The target, a DUF2267 domain-containing protein from Candidatus Nomurabacteria: MRKNMKTIKENLVEMFELDKMPPEKAAETAERLGKLVFQAVLVRALPELSEKDFAEYEKIVGGQEGGEVIFKFLGEKVPDLEKIIAEEAESLRKELAGELTSV

The starting design, an 87-residue minibinder: MNKEIIIILIFYIKYLFVNITKMNKKEVKELFKKFIEIVEETGEEEELKQLLRAERIAEKKGDIKVKRAILLGFSKILIEELEKKLE

Structure prediction before any mutation:
Amino acid sequence: MRKNMKTIKENLVEMFELDKMPPEKAAETAERLGKLVFQAVLVRALPELSEKDFAEYEKIVGGQEGGEVIFKFLGEKVPDLEKIIAEEAESLRKELAGELTSV
Amino acid sequence: MNKEIIIILIFYIKYLFVNITKMNKKEVKELFKKFIEIVEETGEEEELKQLLRAERIAEKKGDIKVKRAILLGFSKILIEELEKKLE
């Protein structure tokens, strides 16, 4: 139901056809793409948080917890997080493949 | 980017962000501007595009909490990326 960093990487392998490149390079590419998708998701997800949820988010992100914990928190608070993840991953795929004109 | 520049950027980011939770609206806006300049220097073109998009969205909302949350999330990711390049 909810997406996390691991699930994002699985989607990225399929969407970016990473299985068609050497495994070490595929892993590096998947990690880099996952970071970019994560940033894009933050842009859309954070504005949806309540004032109380912002305080909790700041505590989590300021700690030593990694991106997986942050995504889990966002998934509990942002109803459409899975849709946002999928849309931003697809948008990134189109931009990097050159299907979108420069914006 | 050579490792000396990376170390300087990490230090500068940490210095700029030390009091982010206590910053007022004007200070957060100025921090956002400085952070954009830092990302420009890294040469990470896709990351810069996302940060500029985030700035536009945060300005439209007019909410300091959104701006602060974006800055916290993006800076955490950038610092981790820069530290990884230092091995």
């Amino acid at each position: 139901m909810r997406k996390n960093m691991k699930t994002i990487k699985e989607n990225l392998v399929e969407m970016f056809e990473l299985d068609k490149m050497p495994p070490e390079k595929a892993a590096e590419t998947a990690e880099r793409l996952g970071k970019l998708v994560f940033q894009a998701v933050l842009v859309r997800a954070l504005p949806e948080l309540s004032e109380k949820d912002f305080a909790e988010y700041e505590k989590i992100v300021g700690g030593q917890e990694g991106g997986e914990v942050i995504f889990k928190f966002l998934g509990e608070k942002v109803p459409d997080l899975e849709k946002i993840i999928a849309e931003e991953a697809e948008s990134l795929r189109k931009e990097l493949a050159g299907e979108l004109t420069s914006v | 980017m050579n490792k000396e520049i990376i170390i300087i950027l990490i230090f500068y980011i940490k210095y700029l962000f030390v009091n982010i939770t206590k910053m007022n609206k004007k200070e957060v806006k100025e921090l956002f501007k400085k952070f954009i300049e830092i990302v420009e220097e890294t040469g990470e073109e896709e990351e810069l595009k996302q940060l500029l998009r985030a700035e536009r969205i945060a300005e439209k909302k007019g909410d300091i909490k959104v701006k602060r949350a974006i800055l916290l999330g993006f800076s955490k990711i950038l610092i981790e990326e820069l530290e990884k390049k230092l091995e």

The site on the target was mostly helical. Phe38, Val43, Leu46, Pro47, Phe54 and Tyr57 offered hydrophobic surface, with Gln39 among them and charged residues such as Lys35, Glu51, Glu58, Glu88 and Glu95 around them. The binder met this surface with its third helix, including positions 46 to 57, and its fourth, including positions 65 to 84.

Every structure and binding outcome here came from computation, with no experimental measurement behind it. Each candidate was made by swapping residues in the incumbent, the best design so far, and was then compared with it.

## Candidate 1: positions 69 and 77

Given isoleucine in place of Ala69 and glutamine in place of Ile77, the binder was predicted to bind far worse. No reliable complex emerged. Both positions lay on the fourth helix, where Ala69 had nestled against the target's Leu46, Phe54 and Tyr57, and Ile77 against its Lys35, Phe38 and Gln39. Crowding at 69 or added polarity at 77 could have been responsible.

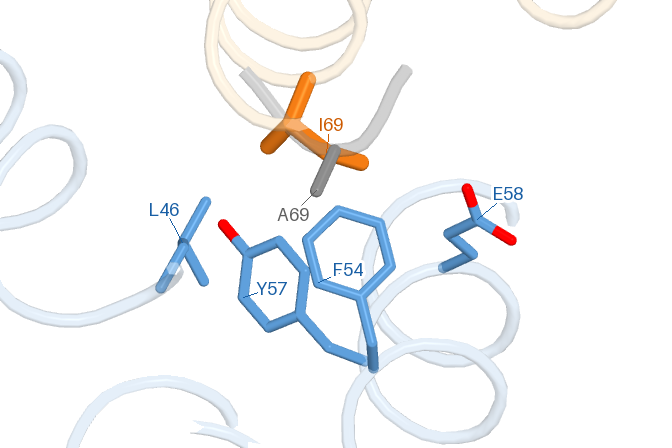
Isoleucine in place of Ala69 near target Leu46, Phe54, Tyr57 and Glu58, with the old side chain gray, the new one orange and the target's residues blue. The close-ups each come from a single predicted structure, whose polar contacts are dashed; the text goes by what most predictions agree on, which may be fewer bonds.

## Candidate 2: positions 50 and 74

Methionine in place of Gln50, with serine in place of Phe74, made a binder likely far looser than the incumbent. Its placement became uncertain. Gln50 had rested on the target's Ala40, and Phe74 had covered the target's Gln39 and Val43. Serine could hardly replace an aromatic ring's surface, though methionine may have contributed to the loss.

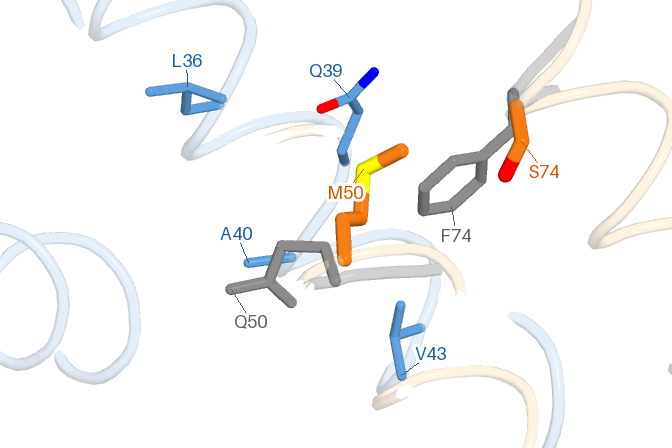
Methionine in place of Gln50 and serine in place of Phe74, overlaid on the earlier pose beside target Leu36, Gln39, Ala40 and Val43.

## Candidate 3: position 81

With isoleucine in place of Glu81, the predicted interface became far weaker. The model found no dependable binding arrangement. Glu81, late in the fourth helix, had lain against the target's Lys35, so an acid probably suited that positively charged neighbor better than a branched hydrocarbon did.

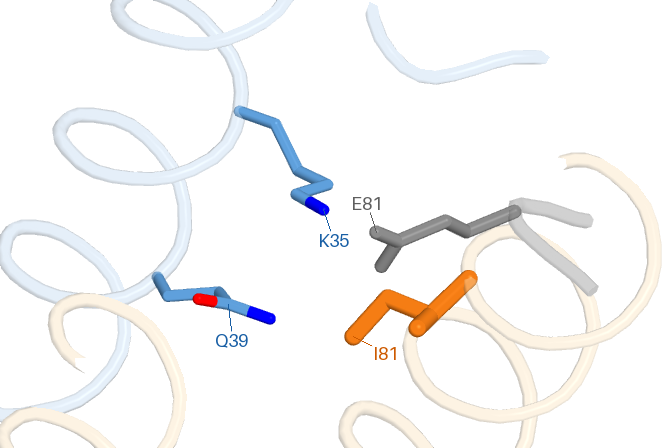
Isoleucine in place of Glu81, overlaid on the earlier pose beside target Lys35 and Gln39.

## Candidate 4: positions 47 and 65

Given leucine in place of Glu47 and arginine in place of Lys65, the binder was expected to bind far worse. It could not be docked with confidence. Glu47 had hydrogen-bonded to the target's Gln39, which a leucine side chain cannot do. Lys65 had touched the target's Phe54 and formed a salt bridge, a pairing of opposite charges, with its Glu51. Arginine at least preserved that charge.

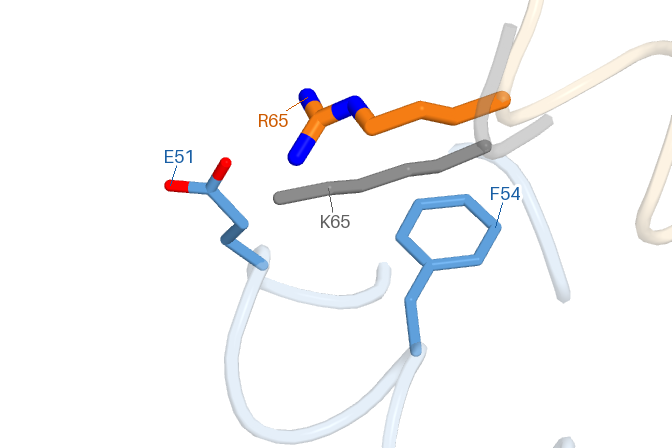
Arginine in place of Lys65, near target Glu51 and Phe54.

## Candidate 5: positions 53 and 84

Methionine in place of Arg53, with asparagine in place of Lys84, left the binder likely far looser than the incumbent. The complex was no longer well defined. Arg53 had formed a salt bridge with the target's Glu88, and Lys84 with its Glu31. Neutral replacements could sustain neither pairing, but the cost could not be divided between them.

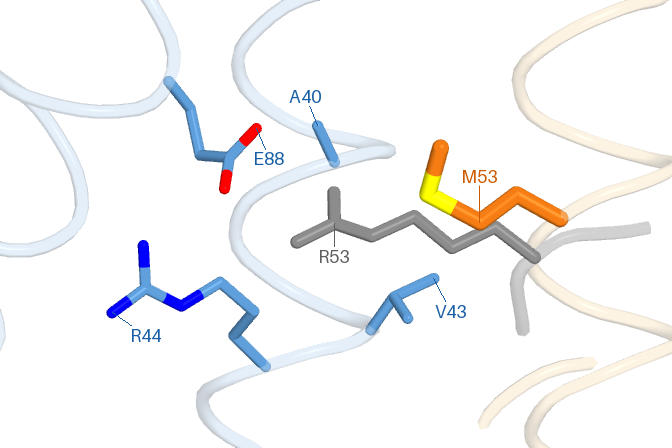
Methionine in place of Arg53, near target Ala40, Val43, Arg44 and Glu88.

## Candidate 6: positions 49 and 74

With leucine in place of Lys49 and histidine in place of Phe74, the computed interface became far weaker. No trustworthy pose remained. Leucine removed the charge that had paired with the target's Glu95, while histidine put a smaller, more polar ring where phenylalanine had met the target's Val43. Either could have mattered.

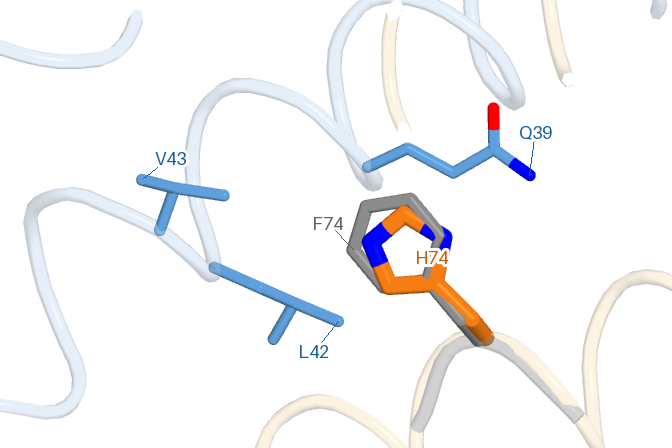
Histidine in place of Phe74, near target Gln39, Leu42 and Val43.

## Candidate 7: positions 49 and 73

Given arginine in place of Lys49 and asparagine in place of Gly73, the binder was predicted to bind far worse. Again the model could not place it reliably. Arginine kept a positive charge available to the target's Glu95. Gly73 had approached closely enough for its backbone to hydrogen-bond with the target's Tyr57, so an added side chain there was the likelier problem, though it was never tested alone.

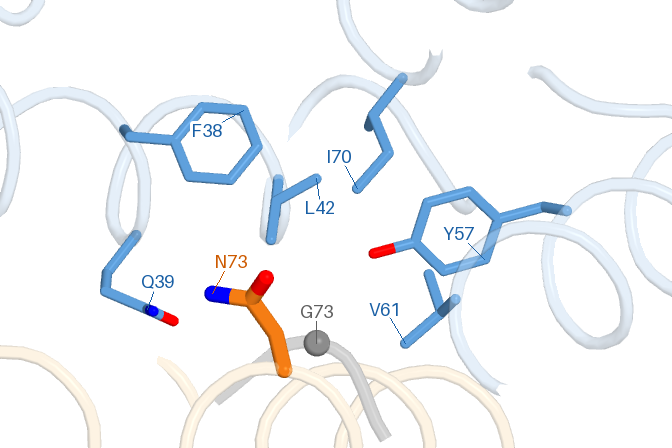
Asparagine in place of Gly73, near target Phe38, Gln39, Leu42, Tyr57, Val61 and Ile70.

## Candidate 8: position 65

Arginine in place of Lys65, by itself, made a binder likely tighter than the incumbent. The side chain stayed against the target's Phe54, while its salt bridge moved from the target's Glu51 to Glu58. Arginine's broad, flat charged group may have suited an aromatic surface flanked by acids. The result also pointed to leucine at 47, alone or in combination, as the trouble in candidate 4. This candidate became the incumbent.

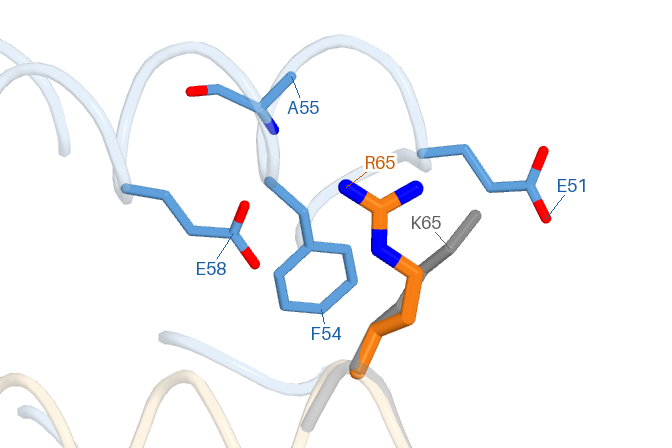
Arginine in place of Lys65, near target Glu51, Phe54, Ala55 and Glu58.

## Candidate 9: position 66

With tryptophan in place of Val66, the predicted interface became far weaker. Tryptophan kept valine's contacts with the target's Pro47 and Phe54 and also reached its Leu46. Elsewhere, however, binder Ile57 left target Val43, and binder Glu44 lost a salt bridge to target Arg32. The large ring may have disturbed the fit of neighboring residues, showing how extra local contact can mislead.

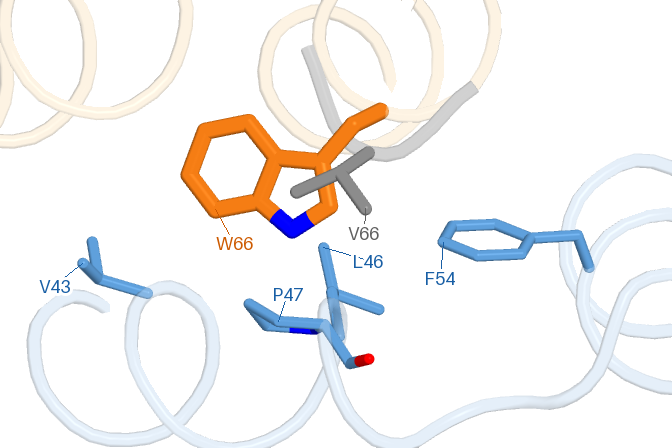
Tryptophan in place of Val66, near target Val43, Leu46, Pro47 and Phe54.

## Candidate 10: position 46

Given lysine in place of Glu46, the binder was expected to bind about as well as before. On the third helix, Glu46 had sat near the like charges of the target's Glu95 and Glu99. Lysine turned that repulsion into salt bridges and added contact with the target's Leu92, while binder Glu81 slipped off target Lys35. The contacts did not explain why better charge matching brought no clear gain, and the swap was not kept.

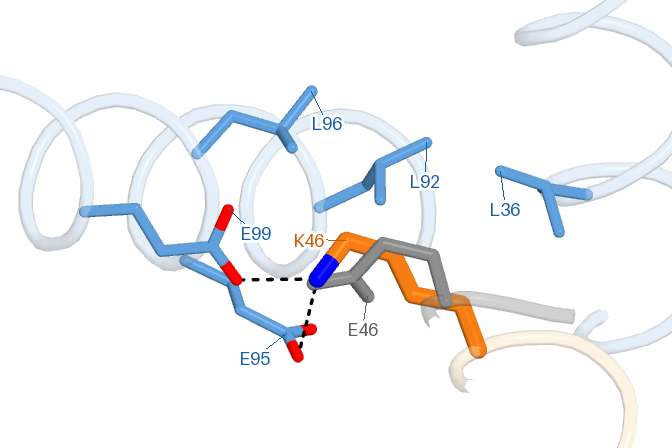
Lysine in place of Glu46, near target Leu36, Leu92, Glu95, Leu96 and Glu99.

## Candidate 11: position 74

Leucine in place of Phe74 left the binder likely far looser than the incumbent. Leucine still touched the target's Gln39 but no longer its Val43, and binder Glu81 lost contact with target Lys35. Hydrophobicity alone was apparently insufficient. The position seemed to need phenylalanine's size and shape, consistent with the serine and histidine candidates.

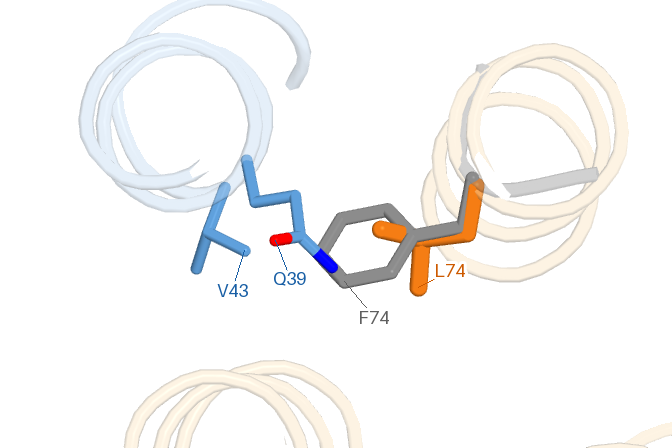
Leucine in place of Phe74, near target Gln39 and Val43.

## Candidate 12: position 53

With tryptophan in place of Arg53, the computed interface became far weaker. The ring settled against the target's Leu36 and Glu95, and the salt bridge to its Glu88 vanished. Binder Lys76 also lost contact with target Ile70. Arginine's pairing with Glu88 was probably worth more than relief from the like charge of the target's nearby Arg44.

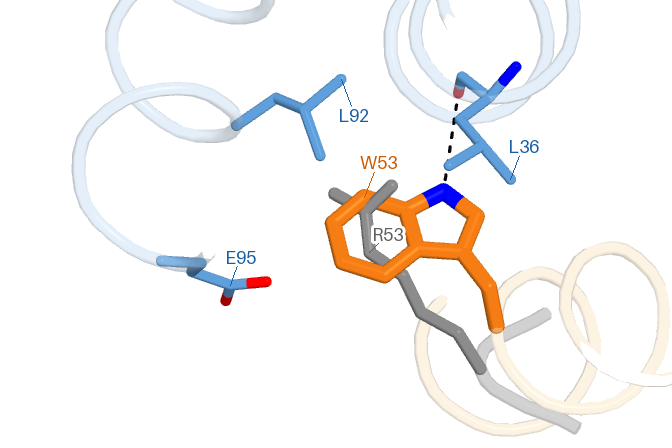
Tryptophan in place of Arg53 near target Leu36, Leu92 and Glu95, with the old binder overlaid on the new pose.

## Candidate 13: positions 54 and 68

Given glycine in place of Ala54 and lysine in place of Arg68, the binder was predicted to bind better. Position 54 only grazed the target's Val43, before and after. Arg68 had no consistent contact in the incumbent, and lysine merely brushed the target's Glu58. Elsewhere, binder Glu47, Arg53 and Ile57 gained contact with target Gln39, Arg44 and Pro47, respectively. The third helix may have settled more snugly, but neither swap could be credited alone. Both were carried into the new incumbent.

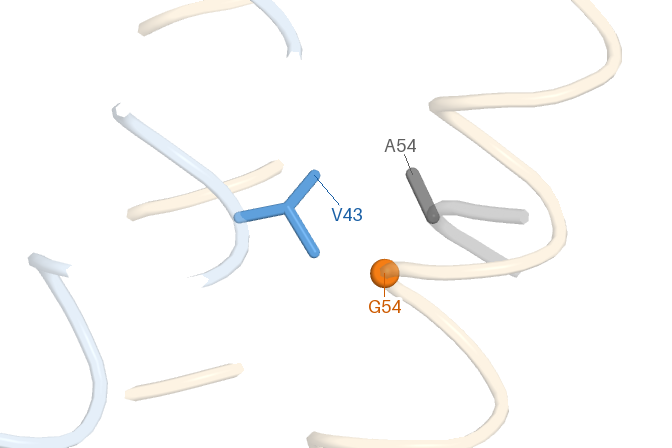
Glycine in place of Ala54, near target Val43.

## Candidate 14: position 81

Isoleucine in place of Glu81, now on the updated incumbent, made a binder likely far looser. Isoleucine made no lasting contact with the target. Binder Glu80 formed a salt bridge with target Lys35, Glu81's former partner, but this evidently did not compensate. As in candidate 3, glutamate seemed better suited to this position.

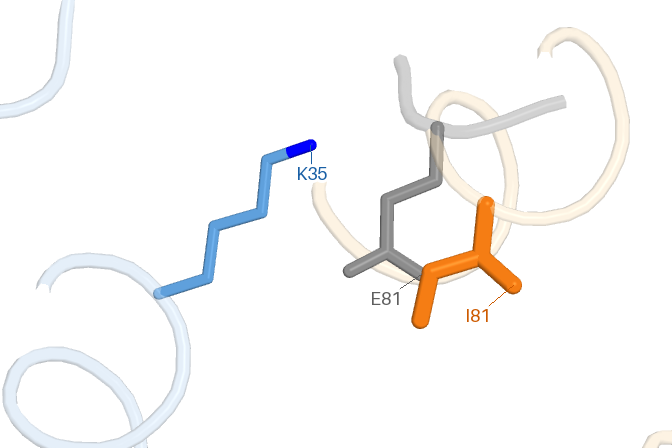
Isoleucine in place of Glu81, near target Lys35.

## Candidate 15: positions 50 and 69

With asparagine in place of Gln50 and glycine in place of Ala69, the predicted interface became neither clearly stronger nor weaker. Asparagine added hydrogen bonds to the target's Gln39 and the backbone of its Leu36. Glycine kept the backbone hydrogen bond to the target's Tyr57 but gave up alanine's packing against Leu46, Phe54 and Tyr57. Gain and loss may have canceled, and the incumbent stayed.

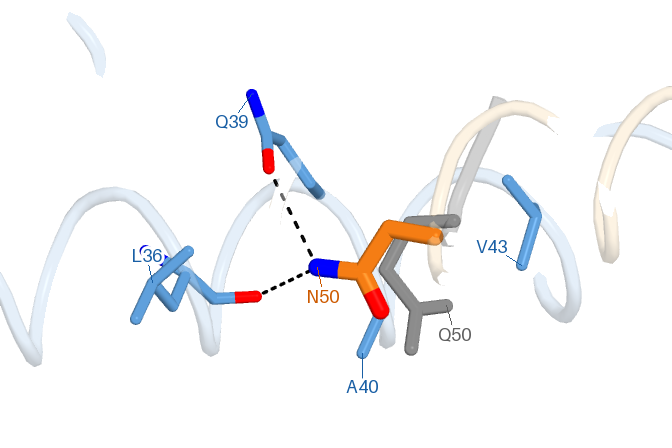
Asparagine in place of Gln50, near target Leu36, Gln39, Ala40 and Val43.

## Candidate 16: positions 50 and 78

Given asparagine in place of Gln50 and aspartate in place of Leu78, the binder was expected to bind far worse. No credible complex formed. Asparagine had just been tolerated, albeit with another partner, so suspicion fell on aspartate. Leu78 had no regular contact with the target, but it may have supported the binder's own fold, where a charged residue poorly suited to helices could be disruptive.

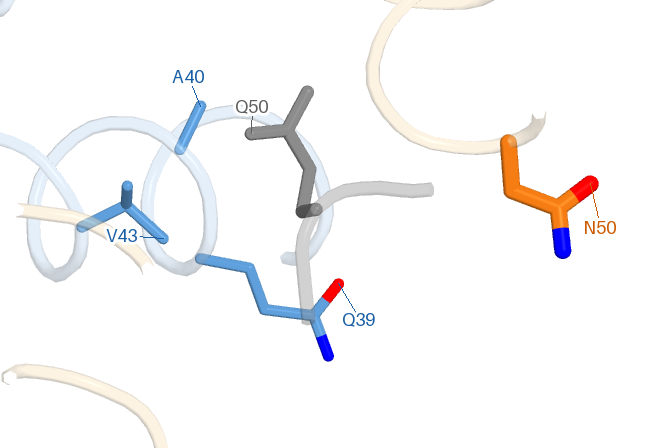
Asparagine in place of Gln50, overlaid on the earlier pose beside target Gln39, Ala40 and Val43.

## Candidate 17: positions 77 and 78

Valine in place of Ile77, with aspartate in place of Leu78, left the binder likely far looser than the incumbent. Its position on the target was unresolved. Valine would have shortened the side chain resting on the target's Phe38 and Gln39, but aspartate at 78, shared with the previous candidate, was the stronger suspect.

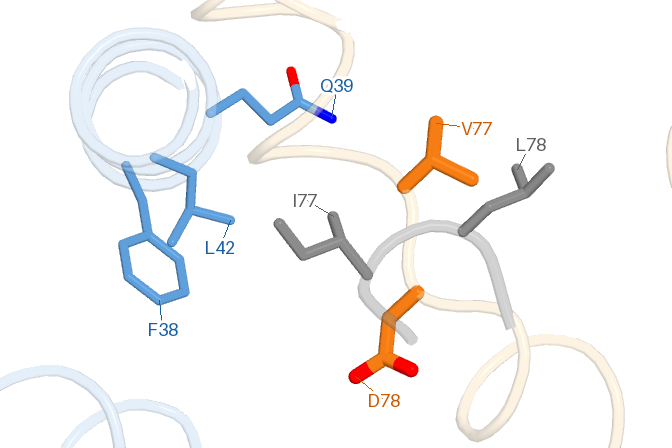
Valine in place of Ile77 and aspartate in place of Leu78, overlaid on the earlier pose beside target Phe38, Gln39 and Leu42.

## Candidate 18: positions 53 and 77

With asparagine in place of Arg53 and glutamine in place of Ile77, the computed interface became weaker. Asparagine lost the salt bridge to the target's Glu88 and scarcely reached its Val43. Glutamine kept isoleucine's contacts, touched the target's Lys35 and hydrogen-bonded to its Gln39. Losing arginine was the more plausible cause. Glutamine's fit here also suggested that isoleucine at 69 had been the larger problem in candidate 1.

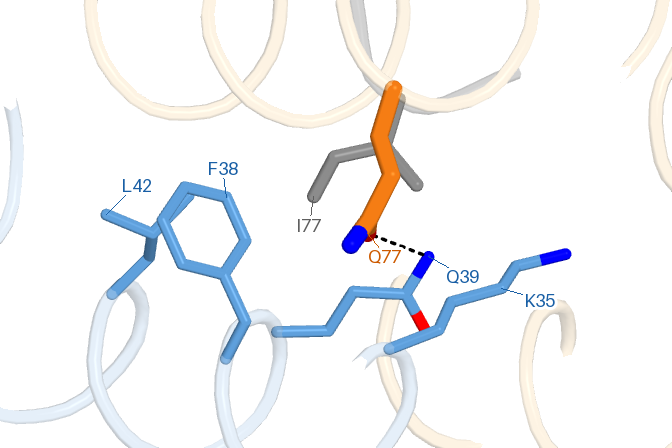
Glutamine in place of Ile77, near target Lys35, Phe38, Gln39 and Leu42.

## Candidate 19: positions 54 and 69

Given leucine in place of Gly54 and valine in place of Ala69, the binder was predicted to bind far worse. It shifted on the target. Leucine met the target's Gln39, Ala40 and Val43, while valine retained only its Leu46, losing Phe54 and the hydrogen bond to Tyr57. Extra bulk at either position may have pushed the helices out of place.

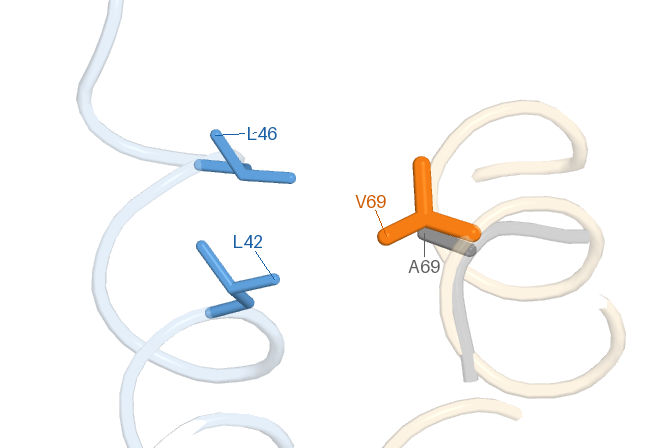
Valine in place of Ala69 near target Leu42 and Leu46, with the old binder overlaid on the new pose.

## The final design

The best design overall was candidate 13, with glycine in place of Ala54, arginine in place of Lys65 and lysine in place of Arg68. It was predicted to bind better than the starting design, through a confidently modelled interface. There, Arg65 paired with target Glu51, so its switch to Glu58 had not been a fixed feature.

Its sequence: MNKEIIIILIFYIKYLFVNITKMNKKEVKELFKKFIEIVEETGEEEELKQLLRGERIAEKKGDIRVKKAILLGFSKILIEELEKKLE

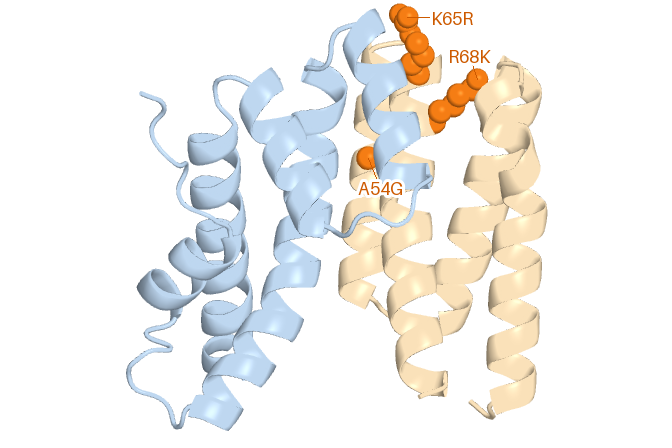
The final complex, with the target pale blue, the binder pale orange and the side chains that differ from the start as orange spheres.

## What the target wanted

The predictions favored a close fit along the binder's fourth helix: compact valine at 66 against target Pro47 and Phe54, a small residue at 69, glycine at 73 beside target Tyr57, and phenylalanine at 74 over target Gln39 and Val43. Isoleucine at 77 covered target Phe38, and the untested Lys76 hydrogen-bonded to the target's backbone at Val61, Gly63 and Glu65. Glycine at 54 and lysine at 68 were favored as a pair.

Around that center, the predictions favored arginine at 65 between the target's Glu51 and Glu58, arginine at 53 for its Glu88, and glutamate at 81 beside its Lys35. The binder's Glu47, Lys49 and Lys84 also appeared worth keeping, though each was changed only alongside another swap. Its position 46 accepted either charge.

The clearest things to avoid were tryptophan at 53 or 66, leucine at 74 and isoleucine at 81. Paired swaps also argued against added bulk at 54, 69 or 73 and aspartate at 78. Modelled binding improved through modest changes that preserved the existing fit, while larger hydrophobic side chains brought no predicted gain.